The binder covers a patch of PqqD (coenzyme PQQ synthesis protein D, from Streptomyces) where an exposed strand runs beside a largely hydrophobic surface formed by helices, with acidic loop residues at the rim. It is a nanobody (VHH), and numbering is sequential along each chain.

Target sequence: MNLELPGHVSVTHTDDGGVLLDESTGEYWEINQSGAAVLRMLLEGASEQEAAQALIADLRPGEISPEGAVADIRELLAQLRAAELVVTS

Starting nanobody: QVQLVESGGGLVQPGGSLRLSCAASGFSSGTFSGYQMGWFRQAPGQGLEAVAAISGSGDSTYYADSVKGRFTISRDNSKNTLYLQMNSLRAEDTAVYYCAAGRSQFFVTASFYDYWGQGTLVTVSS

Predicted starting complex, target first:
């Protein structure tokens, strides 16, 4: 899967995570550090499984099971698609 | 049925401190720690603003730029309680503060929180 930002969507990274801005509407979406890291990995071509492994090992150690990590990544993708903040090719 | 009840609001002078608490109940056994908790605020005539959020374990936090360095979010999972320590308060911190709980693991935007308290008023005034 090739995940991309639409041309009207931008991401600003912050110390505590990130902000997605829909430049066409002016709406914005705040995400935490783990969400920003996962999104960056997926935009760089990582698989859902690779992003889930990063959650388990590095981003939220001890907080989440392998099955929970995959479910959370899929929920993030569903939410991003529903808000039209990402596209796949 | 989940209930969130805020307390600790009140009148305070600029530069003062206040600690908000949010008592959570109605979760199934062991589920409070599965929720990302957040504090939101709404000043008169303004939209809802995310102030801070904390992961289920308490290990990961988010702060709005306007409060960073002054506010500290924390949680006590043994007491099902969320806290917001507010230091160096300013007039622009005057708002109703809301506790919220959500199952989203990544978004701190209000629309991803499922349960909300009724709010506690904080007034910062000379």
């Amino acid at each position: 899967m090739n995940l991309e930002l639409p041309g009207h969507v931008s991401v600003t990274h912050t110390d505590d995570g990130g902000v997605l801005l829909d430049e066409s509407t002016g709406e914005y979406w705040e995400i935490n550090q783990s969400g920003a890291a996962v999104l960056r990995m997926l935009l760089e071509g990582a698989s859902e499984q690779e992003a889930a492994q990063a959650l388990i090992a590095d981003l939220r150690p001890g907080e989440i099971s392998p099955e929970g990590a995959v479910a959370d990544i899929r929920e993030l993708l569903a939410q991003l698609r529903a808000a039209e903040l990402v596209v796949t090719s | 049925q989940v209930q969130l009840v805020e307390s600790g609001g009140g009148l305070v002078q600029p530069g003062g401190s206040l600690r908000l608490s949010c008592a959570a109940s109605g979760f199934s056994s062991g589920t409070f720690s599965g929720y990302q908790m957040g504090w939101f605020r709404q000043a008169p005539g303004q939209g809802l603003e995310a102030v801070a959020a904390i992961s289920g374990s308490g290990d990961s936090t988010y702060y709005a730029d306007s409060v960073k360095g002054r506010f500290t979010i924390s949680r006590d999972n043994s007491k099902n309680t969320l806290y917001l320590q507010m230091n160096s308060l300013r007039a622009e911190d005057t708002a109703v503060y809301y506790c919220a709980a959500g199952r989203s693991q990544f978004f701190v935007t209000a629309s991803f929180y499922d349960y909300w308290g009724q709010g506690t008023l904080v007034t910062v005034s000379s």

All structures and binding outcomes here are computed, and none has been tested by experiment.

In the starting model, the binder's CDR3 pairs its backbone with target E30 and N32 and lays F106 and F107 against the helices, while CDR1, CDR2 and the framework add polar contacts. Each candidate is made from, and compared with, the parent sequence, meaning the best design so far.

## Candidate 1: V108M

V108M, in CDR3, is predicted to weaken binding. The parent's V108 packs against target E30 and hydrogen-bonds with it backbone to backbone. The mutant cannot be placed reliably on the target, so its contacts are unknown. Valine favors an extended backbone, and the longer, more flexible methionine may support this strand pairing less well.

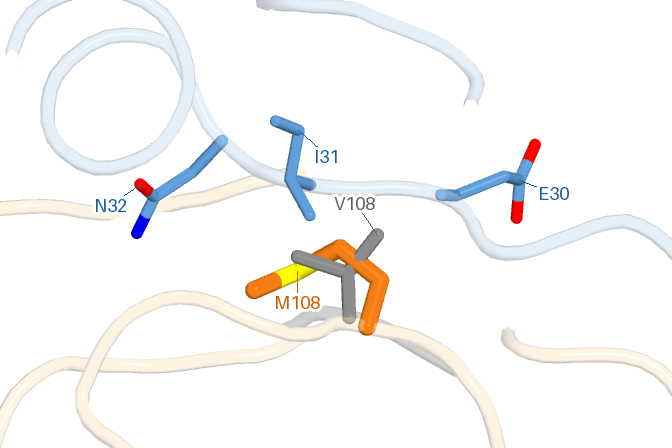
V108M near target E30, I31 and N32, with the old side chain in gray, the new one in orange and target residues in blue. Only one of the repeated predictions is pictured each time, with dashes for its possible hydrogen bonds; a bond that most other predictions lack is treated as absent in the text.

## Candidate 2: D59G/Q105G

The D59G/Q105G candidate is predicted to bind much worse. In CDR2, D59 sits close to the like-charged target E63. In CDR3, Q105 hydrogen-bonds to target R60, lies against target R60 and D72, and bonds through its backbone to target N32. No dependable pose emerges for the mutant. Any relief of repulsion may be outweighed by lost packing and looser loops, though the mutations cannot be judged separately.

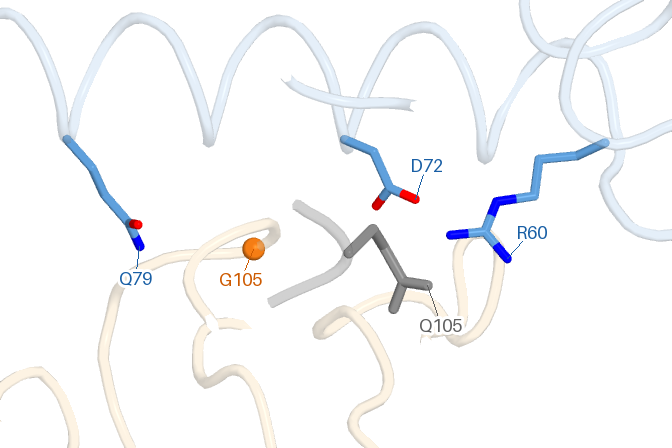
Q105G with target R60, D72 and Q79.

## Candidate 3: Q105D

Q105D is predicted to weaken binding. Aspartate could in principle pair with target R60, but it is shorter than glutamine and brings a negative charge near target D72. That repulsion is a plausible cause, although the mutant's placement is too uncertain to confirm it.

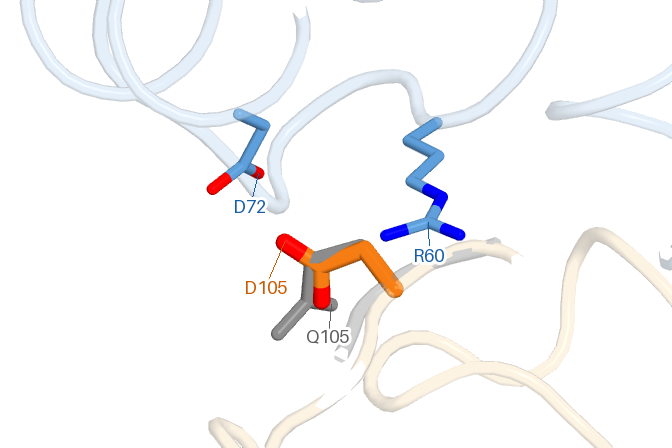
Q105D with target R60 and D72.

## Candidate 4: Q105S/F106S

With Q105S/F106S in CDR3, the nanobody is predicted to bind far worse. The parent's F106 nestles among target S34, G35, L55, D72 and L76, while its backbone pairs with that of target N32. Serine can neither fill this space nor reach as far as binder Q105. The model finds no convincing complex, and either substitution could contribute.

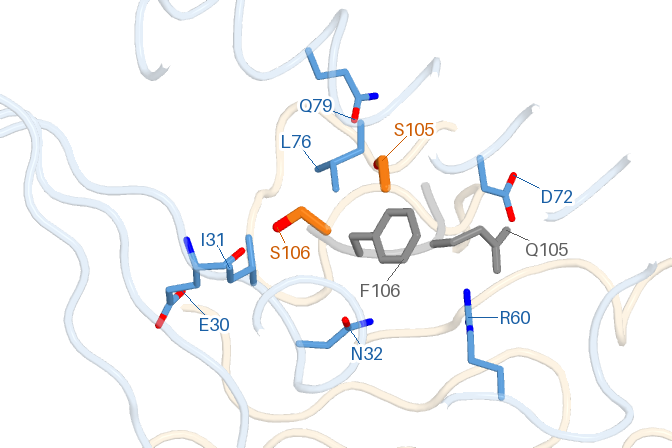
Q105S/F106S laid onto the parent's pose, with target residues including N32, R60, D72 and L76.

## Candidate 5: Q36T/F106L

Q36T/F106L, spanning CDR1 and CDR3, is predicted to bind worse. Binder Q36 hydrogen-bonds to target N32, which the shorter threonine may not reach. Leucine keeps position 106 hydrophobic but lacks the broad, flat face of phenylalanine. With both changed together and no reliable pose, these explanations remain tentative.

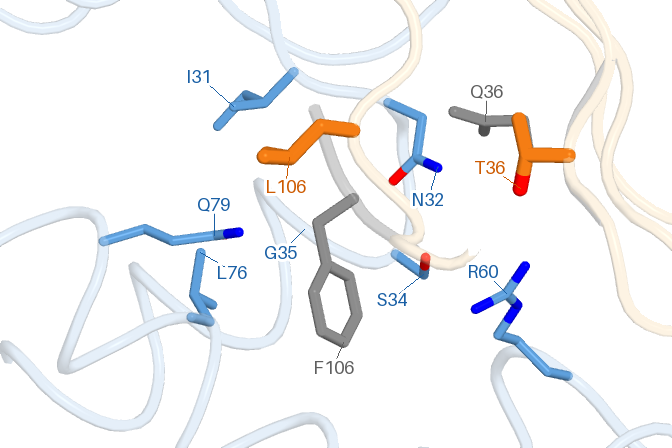
Q36T/F106L laid onto the parent's pose, with target residues including N32, S34, G35 and L76.

## Candidate 6: V108I/T109F

The CDR3 pair V108I/T109F is predicted to weaken binding sharply. Both parent residues follow the target's strand, where binder T109 hydrogen-bonds to the backbone of target E30. Isoleucine adds a little bulk, and phenylalanine adds much more while removing a hydroxyl. Crowding along the strand is possible, but the new contacts cannot be established.

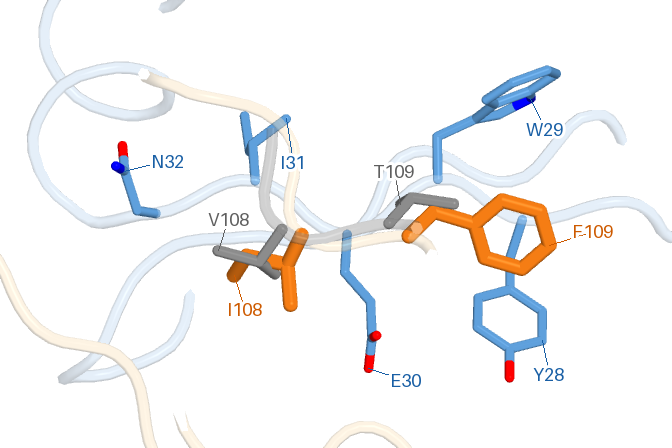
V108I/T109F beside target Y28 through N32.

## Candidate 7: S28T/V108S

S28T/V108S is predicted to bind worse. Binder S28, in CDR1, has no consistent contact with the target, so suspicion falls on position 108, though it is not isolated here. Serine offers less surface to target E30 and, like methionine, lacks valine's strand-favoring branch. The mutant has no well-defined binding mode.

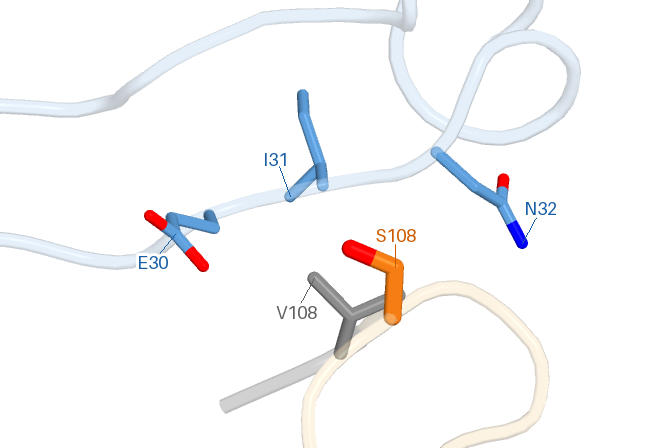
V108S with target E30, I31 and N32.

## Candidate 8: Y62R

In CDR2, Y62R is predicted to weaken binding. The tyrosine hydrogen-bonds to target E30, and arginine might seem a natural partner for that acid. Yet the mutant settles into no trustworthy pose, suggesting that opposite charge does not make up for the shape and rigidity of the ring.

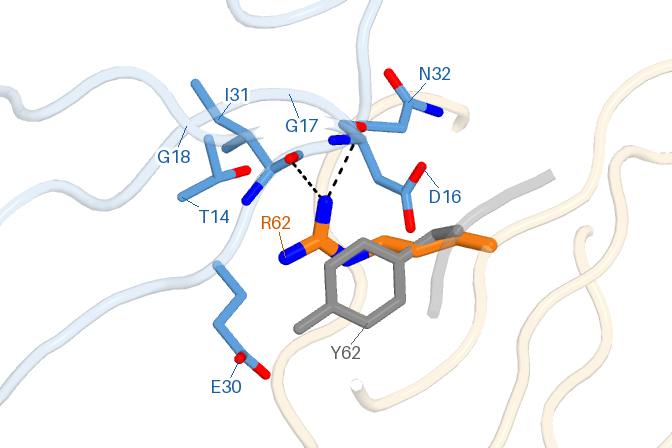
Y62R with target residues including T14, D16, E30 and N32.

## Candidate 9: S57R

S57R, also in CDR2, is predicted to leave binding about the same. Serine touches and hydrogen-bonds to target E63. Arginine instead reaches target I64 and forms a salt bridge with target D72, while binder D59 gains contact with target L59. The exchange appears roughly even, and the starting design remains the parent sequence.

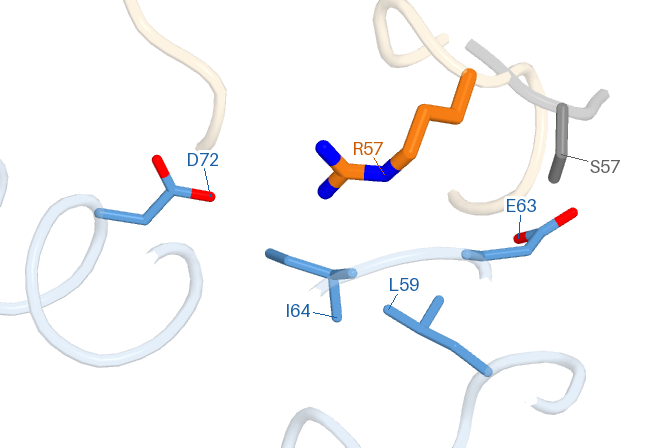
S57R with target L59, E63, I64 and D72.

## Candidate 10: F106Q

The CDR3 mutant F106Q is predicted to bind much worse. A polar, flexible amide replaces the ring that rests against target G35, L55 and L76, and no credible pose remains. This mutation isolates position 106 and suggests that its hydrophobic packing is an anchor, since glutamine could still make the backbone bond.

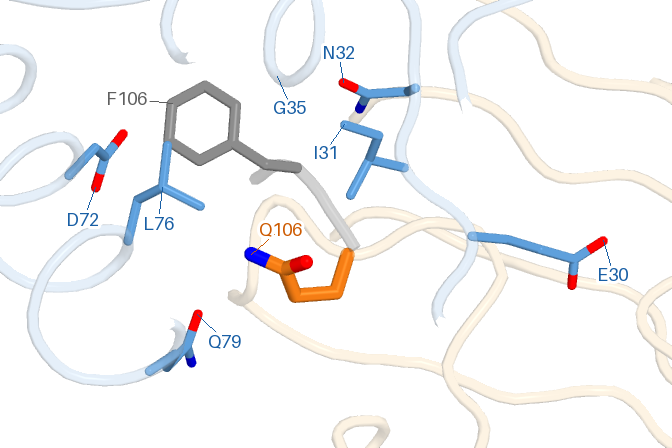
F106Q laid onto the parent's pose, with target residues including N32, G35, D72 and L76.

## Candidate 11: S57Y

S57Y is predicted to strengthen binding. In place of serine's contacts with target E63, tyrosine lies against target L55, L59 and I64 and hydrogen-bonds to target D72. A ring with a polar tip seems well suited to this hydrophobic patch bordered by an acid. Nearby, binder D59 meets target L59, and binder S60 bonds to the backbone of target Q33 and S34. S57Y joins the parent sequence.

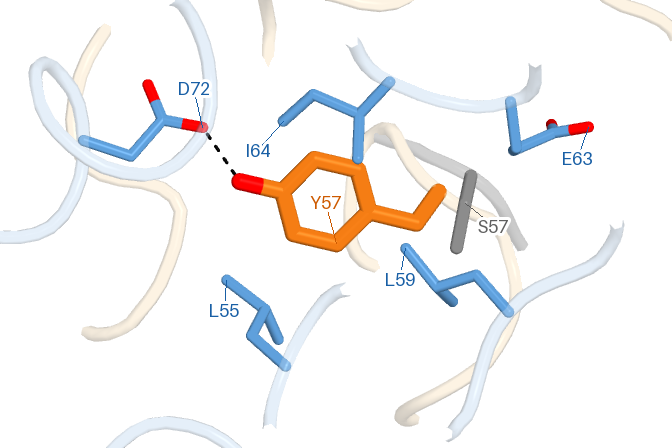
S57Y, with the old binder laid onto the new pose, beside target L55, L59, E63, I64 and D72.

## Candidate 12: F107L

With F107L in CDR3, the nanobody is predicted to bind better. Leucine keeps phenylalanine's contacts with target I31, L76, Q79 and L80 but gives up target W29. Binder T109 now packs against that tryptophan, and binder V108 against target I31, so the smaller side chain may let the loop seat more closely.

Elsewhere, binder S60 gains a hydrogen bond to target S34 and loses its bond to the backbone of target Q33. Binder D59 leaves target L59, and binder S104 no longer bonds to target Q79. F107L is carried forward with S57Y.

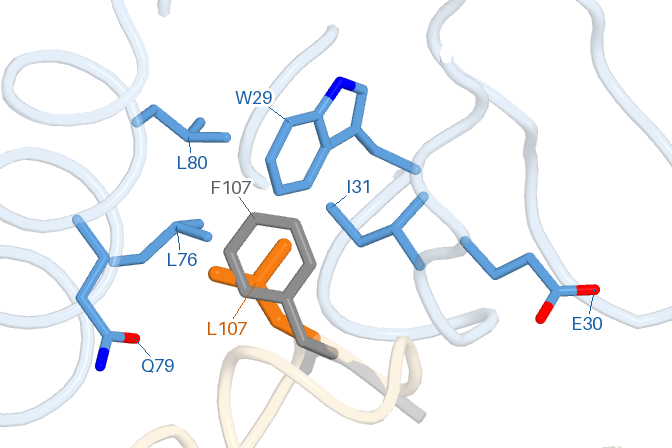
F107L with target W29, E30, I31, L76, Q79 and L80.

## Candidate 13: F112Y

F112Y, in CDR3, leaves predicted binding essentially unchanged. Either ring rests against target W29 and Q79, so the added hydroxyl seems tolerated. Hydrogen bonds form from binder S104 to target Q79 and from binder T109 to target E30, while binder Y62 loses its bond to that glutamate. The mutation is not kept.

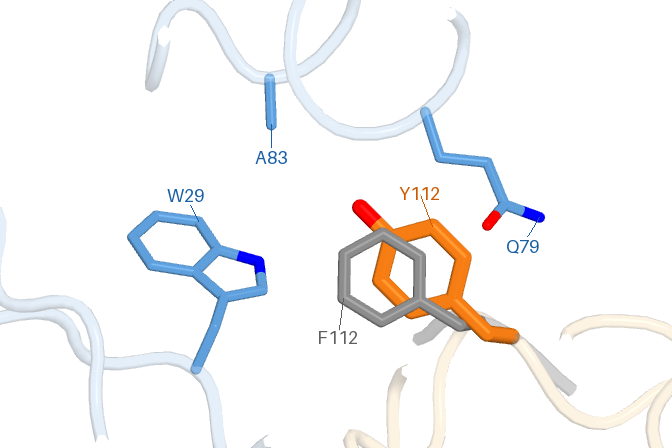
F112Y with target W29, Q79 and A83.

## Candidate 14: S104H

S104H, in CDR3, is predicted to weaken binding greatly. Serine only grazes target E75 and Q79, whereas histidine packs against the latter. Binder R103 gains a salt bridge with target D72, and binder Q36 loses its hydrogen bond to target N32. The larger residue may shift the loop, but these contacts do not explain so large a drop.

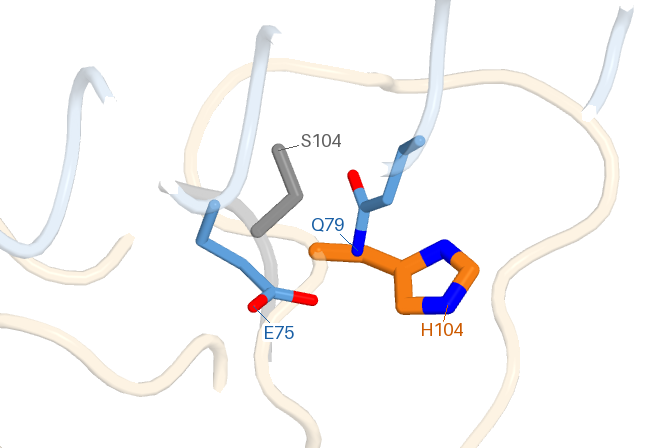
S104H with target E75 and Q79.

## Candidate 15: Y57S/T109V

Y57S/T109V is predicted to bind better. Restoring serine in CDR2 trades tyrosine's hydrophobic contacts and its bond to target D72 for packing against target E63. In CDR3, valine stays against target W29 but drops threonine's bond to the backbone of target E30.

Binder S60 gains bonds to target N32 and the backbone of target Q33, binder D59 regains target L59, and binder D65 is no longer near the like-charged target D16. Binder Y62 loses its bond to target E30, and binder L107 its contact with target L80.

Valine may suit the tryptophan by keeping threonine's shape without its polarity, though neither mutation is tested alone on this parent. Both are carried forward.

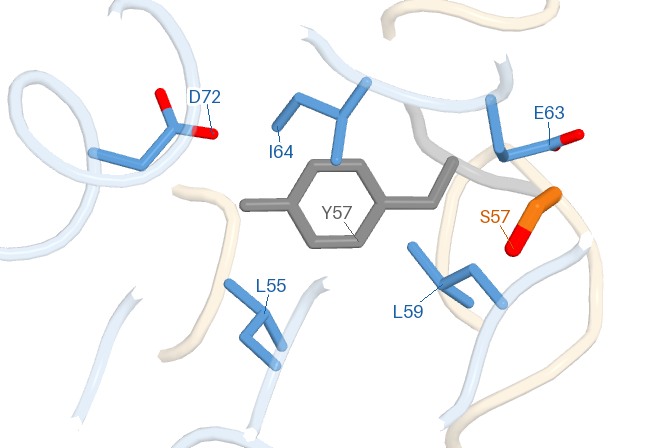
Y57S with target L55, L59, E63, I64 and D72.

## Candidate 16: Q105F

The Q105F candidate is predicted to bind far worse. In the current parent, this CDR3 glutamine lies against target D72 and bonds through its backbone to target N32. A bulky nonpolar ring may fit poorly beside the acid, although no reliable pose is available to check. Glycine and aspartate variants also fare badly, hinting that both length and neutral polarity matter.

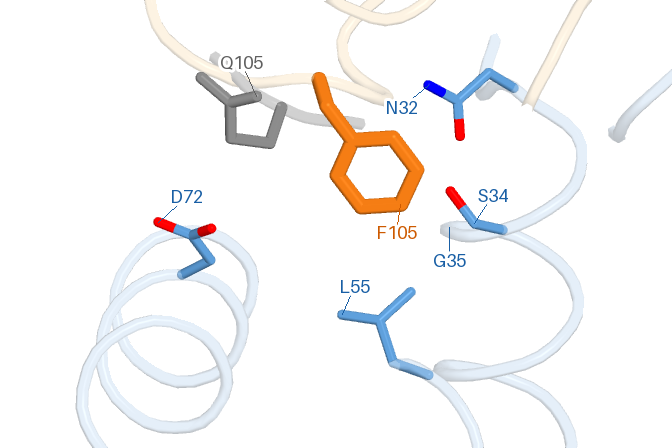
Q105F laid onto the parent's pose, with target N32, S34, G35, L55 and D72.

## Candidate 17: D59G/S60T

In CDR2, D59G/S60T is predicted to weaken binding substantially. Glycine removes the charge near target E63 but also most of the contact with target L59. Threonine packs against target N32 and S34 and still bonds to the latter, yet lacks serine's bonds to target N32 and the backbone of target Q33 and S34. Either loss could account for the result.

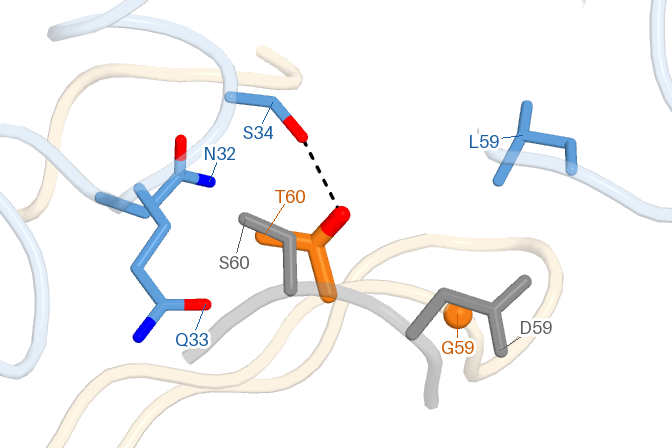
D59G/S60T with target N32, Q33, S34 and L59.

## Candidate 18: Y62R

On the current parent, Y62R is predicted to bind much worse. Tyrosine here lies against target E30 and N32. Arginine forms salt bridges with target D16 and E30 and a hydrogen bond to target T14, and the backbone of binder Y63 bonds to target D16. However, binder D59 loses target L59, and binder S60 its bonds to target N32 and the backbone of target Q33. The new charge pairs may draw CDR2 out of a better position.

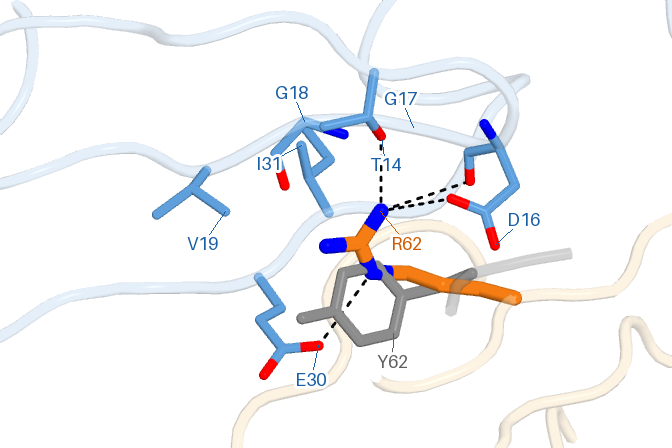
Y62R with target residues including T14, D16 and E30.

## Candidate 19: Y62H

Y62H is predicted to weaken binding. Histidine preserves the packing against target E30 and N32 and adds hydrogen bonds to target E30 and the backbone of target D16. Binder S60, however, loses its bonds to target N32 and the backbone of target Q33 and S34. As with arginine, local gains seem to cost contacts nearby, and the parent sequence stays.

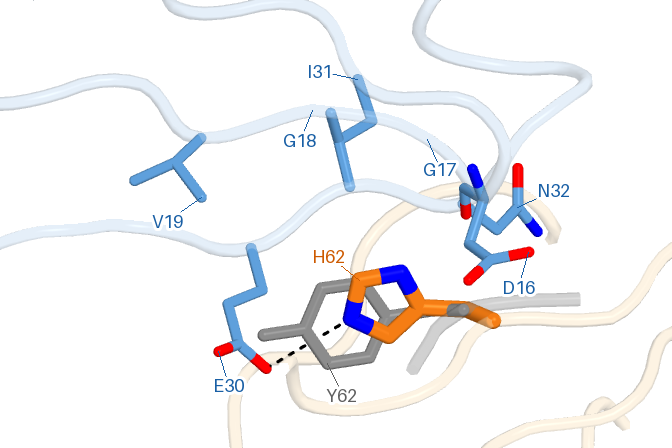
Y62H with target residues including D16, E30 and N32.

## The resulting design

The best design is candidate 15, which is predicted to bind far better than the start. Because position 57 returns to serine, it differs only by F107L/T109V.

Final nanobody: QVQLVESGGGLVQPGGSLRLSCAASGFSSGTFSGYQMGWFRQAPGQGLEAVAAISGSGDSTYYADSVKGRFTISRDNSKNTLYLQMNSLRAEDTAVYYCAAGRSQFLVVASFYDYWGQGTLVTVSS

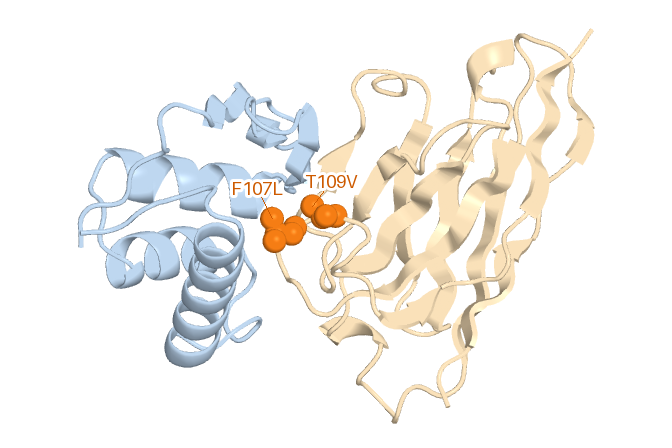
The final complex, with the target in pale blue, the binder in pale orange and side chains that differ from the start as orange spheres.

The predictions favor a CDR3 that pairs its backbone with target E30 and N32 and presents hydrophobic side chains of closely matched size. On the binder, that means phenylalanine at 106 against the helices, leucine at 107 against target I31 and L76, and compact valines at 108 and 109 along the strand. Glutamine is preferred at 105, and either phenylalanine or tyrosine serves at 112.

Around this core, the models favor binder Q36 bonding to target N32, a serine at 60 bonding to target N32 through S34, and tyrosine at 62, with framework K68 paired to target D16. Binder position 57 is more permissive, accepting serine, arginine or tyrosine.

The predictions argue against polar replacements at 106, histidine at 104, and arginine or histidine at 62. Added bulk at 108 or 109 and glycine at 59 or 105 also look unfavorable, though much of that evidence comes from paired mutations. Extra salt bridges or hydrogen bonds at the rim are best avoided when they disturb the contacts around target N32.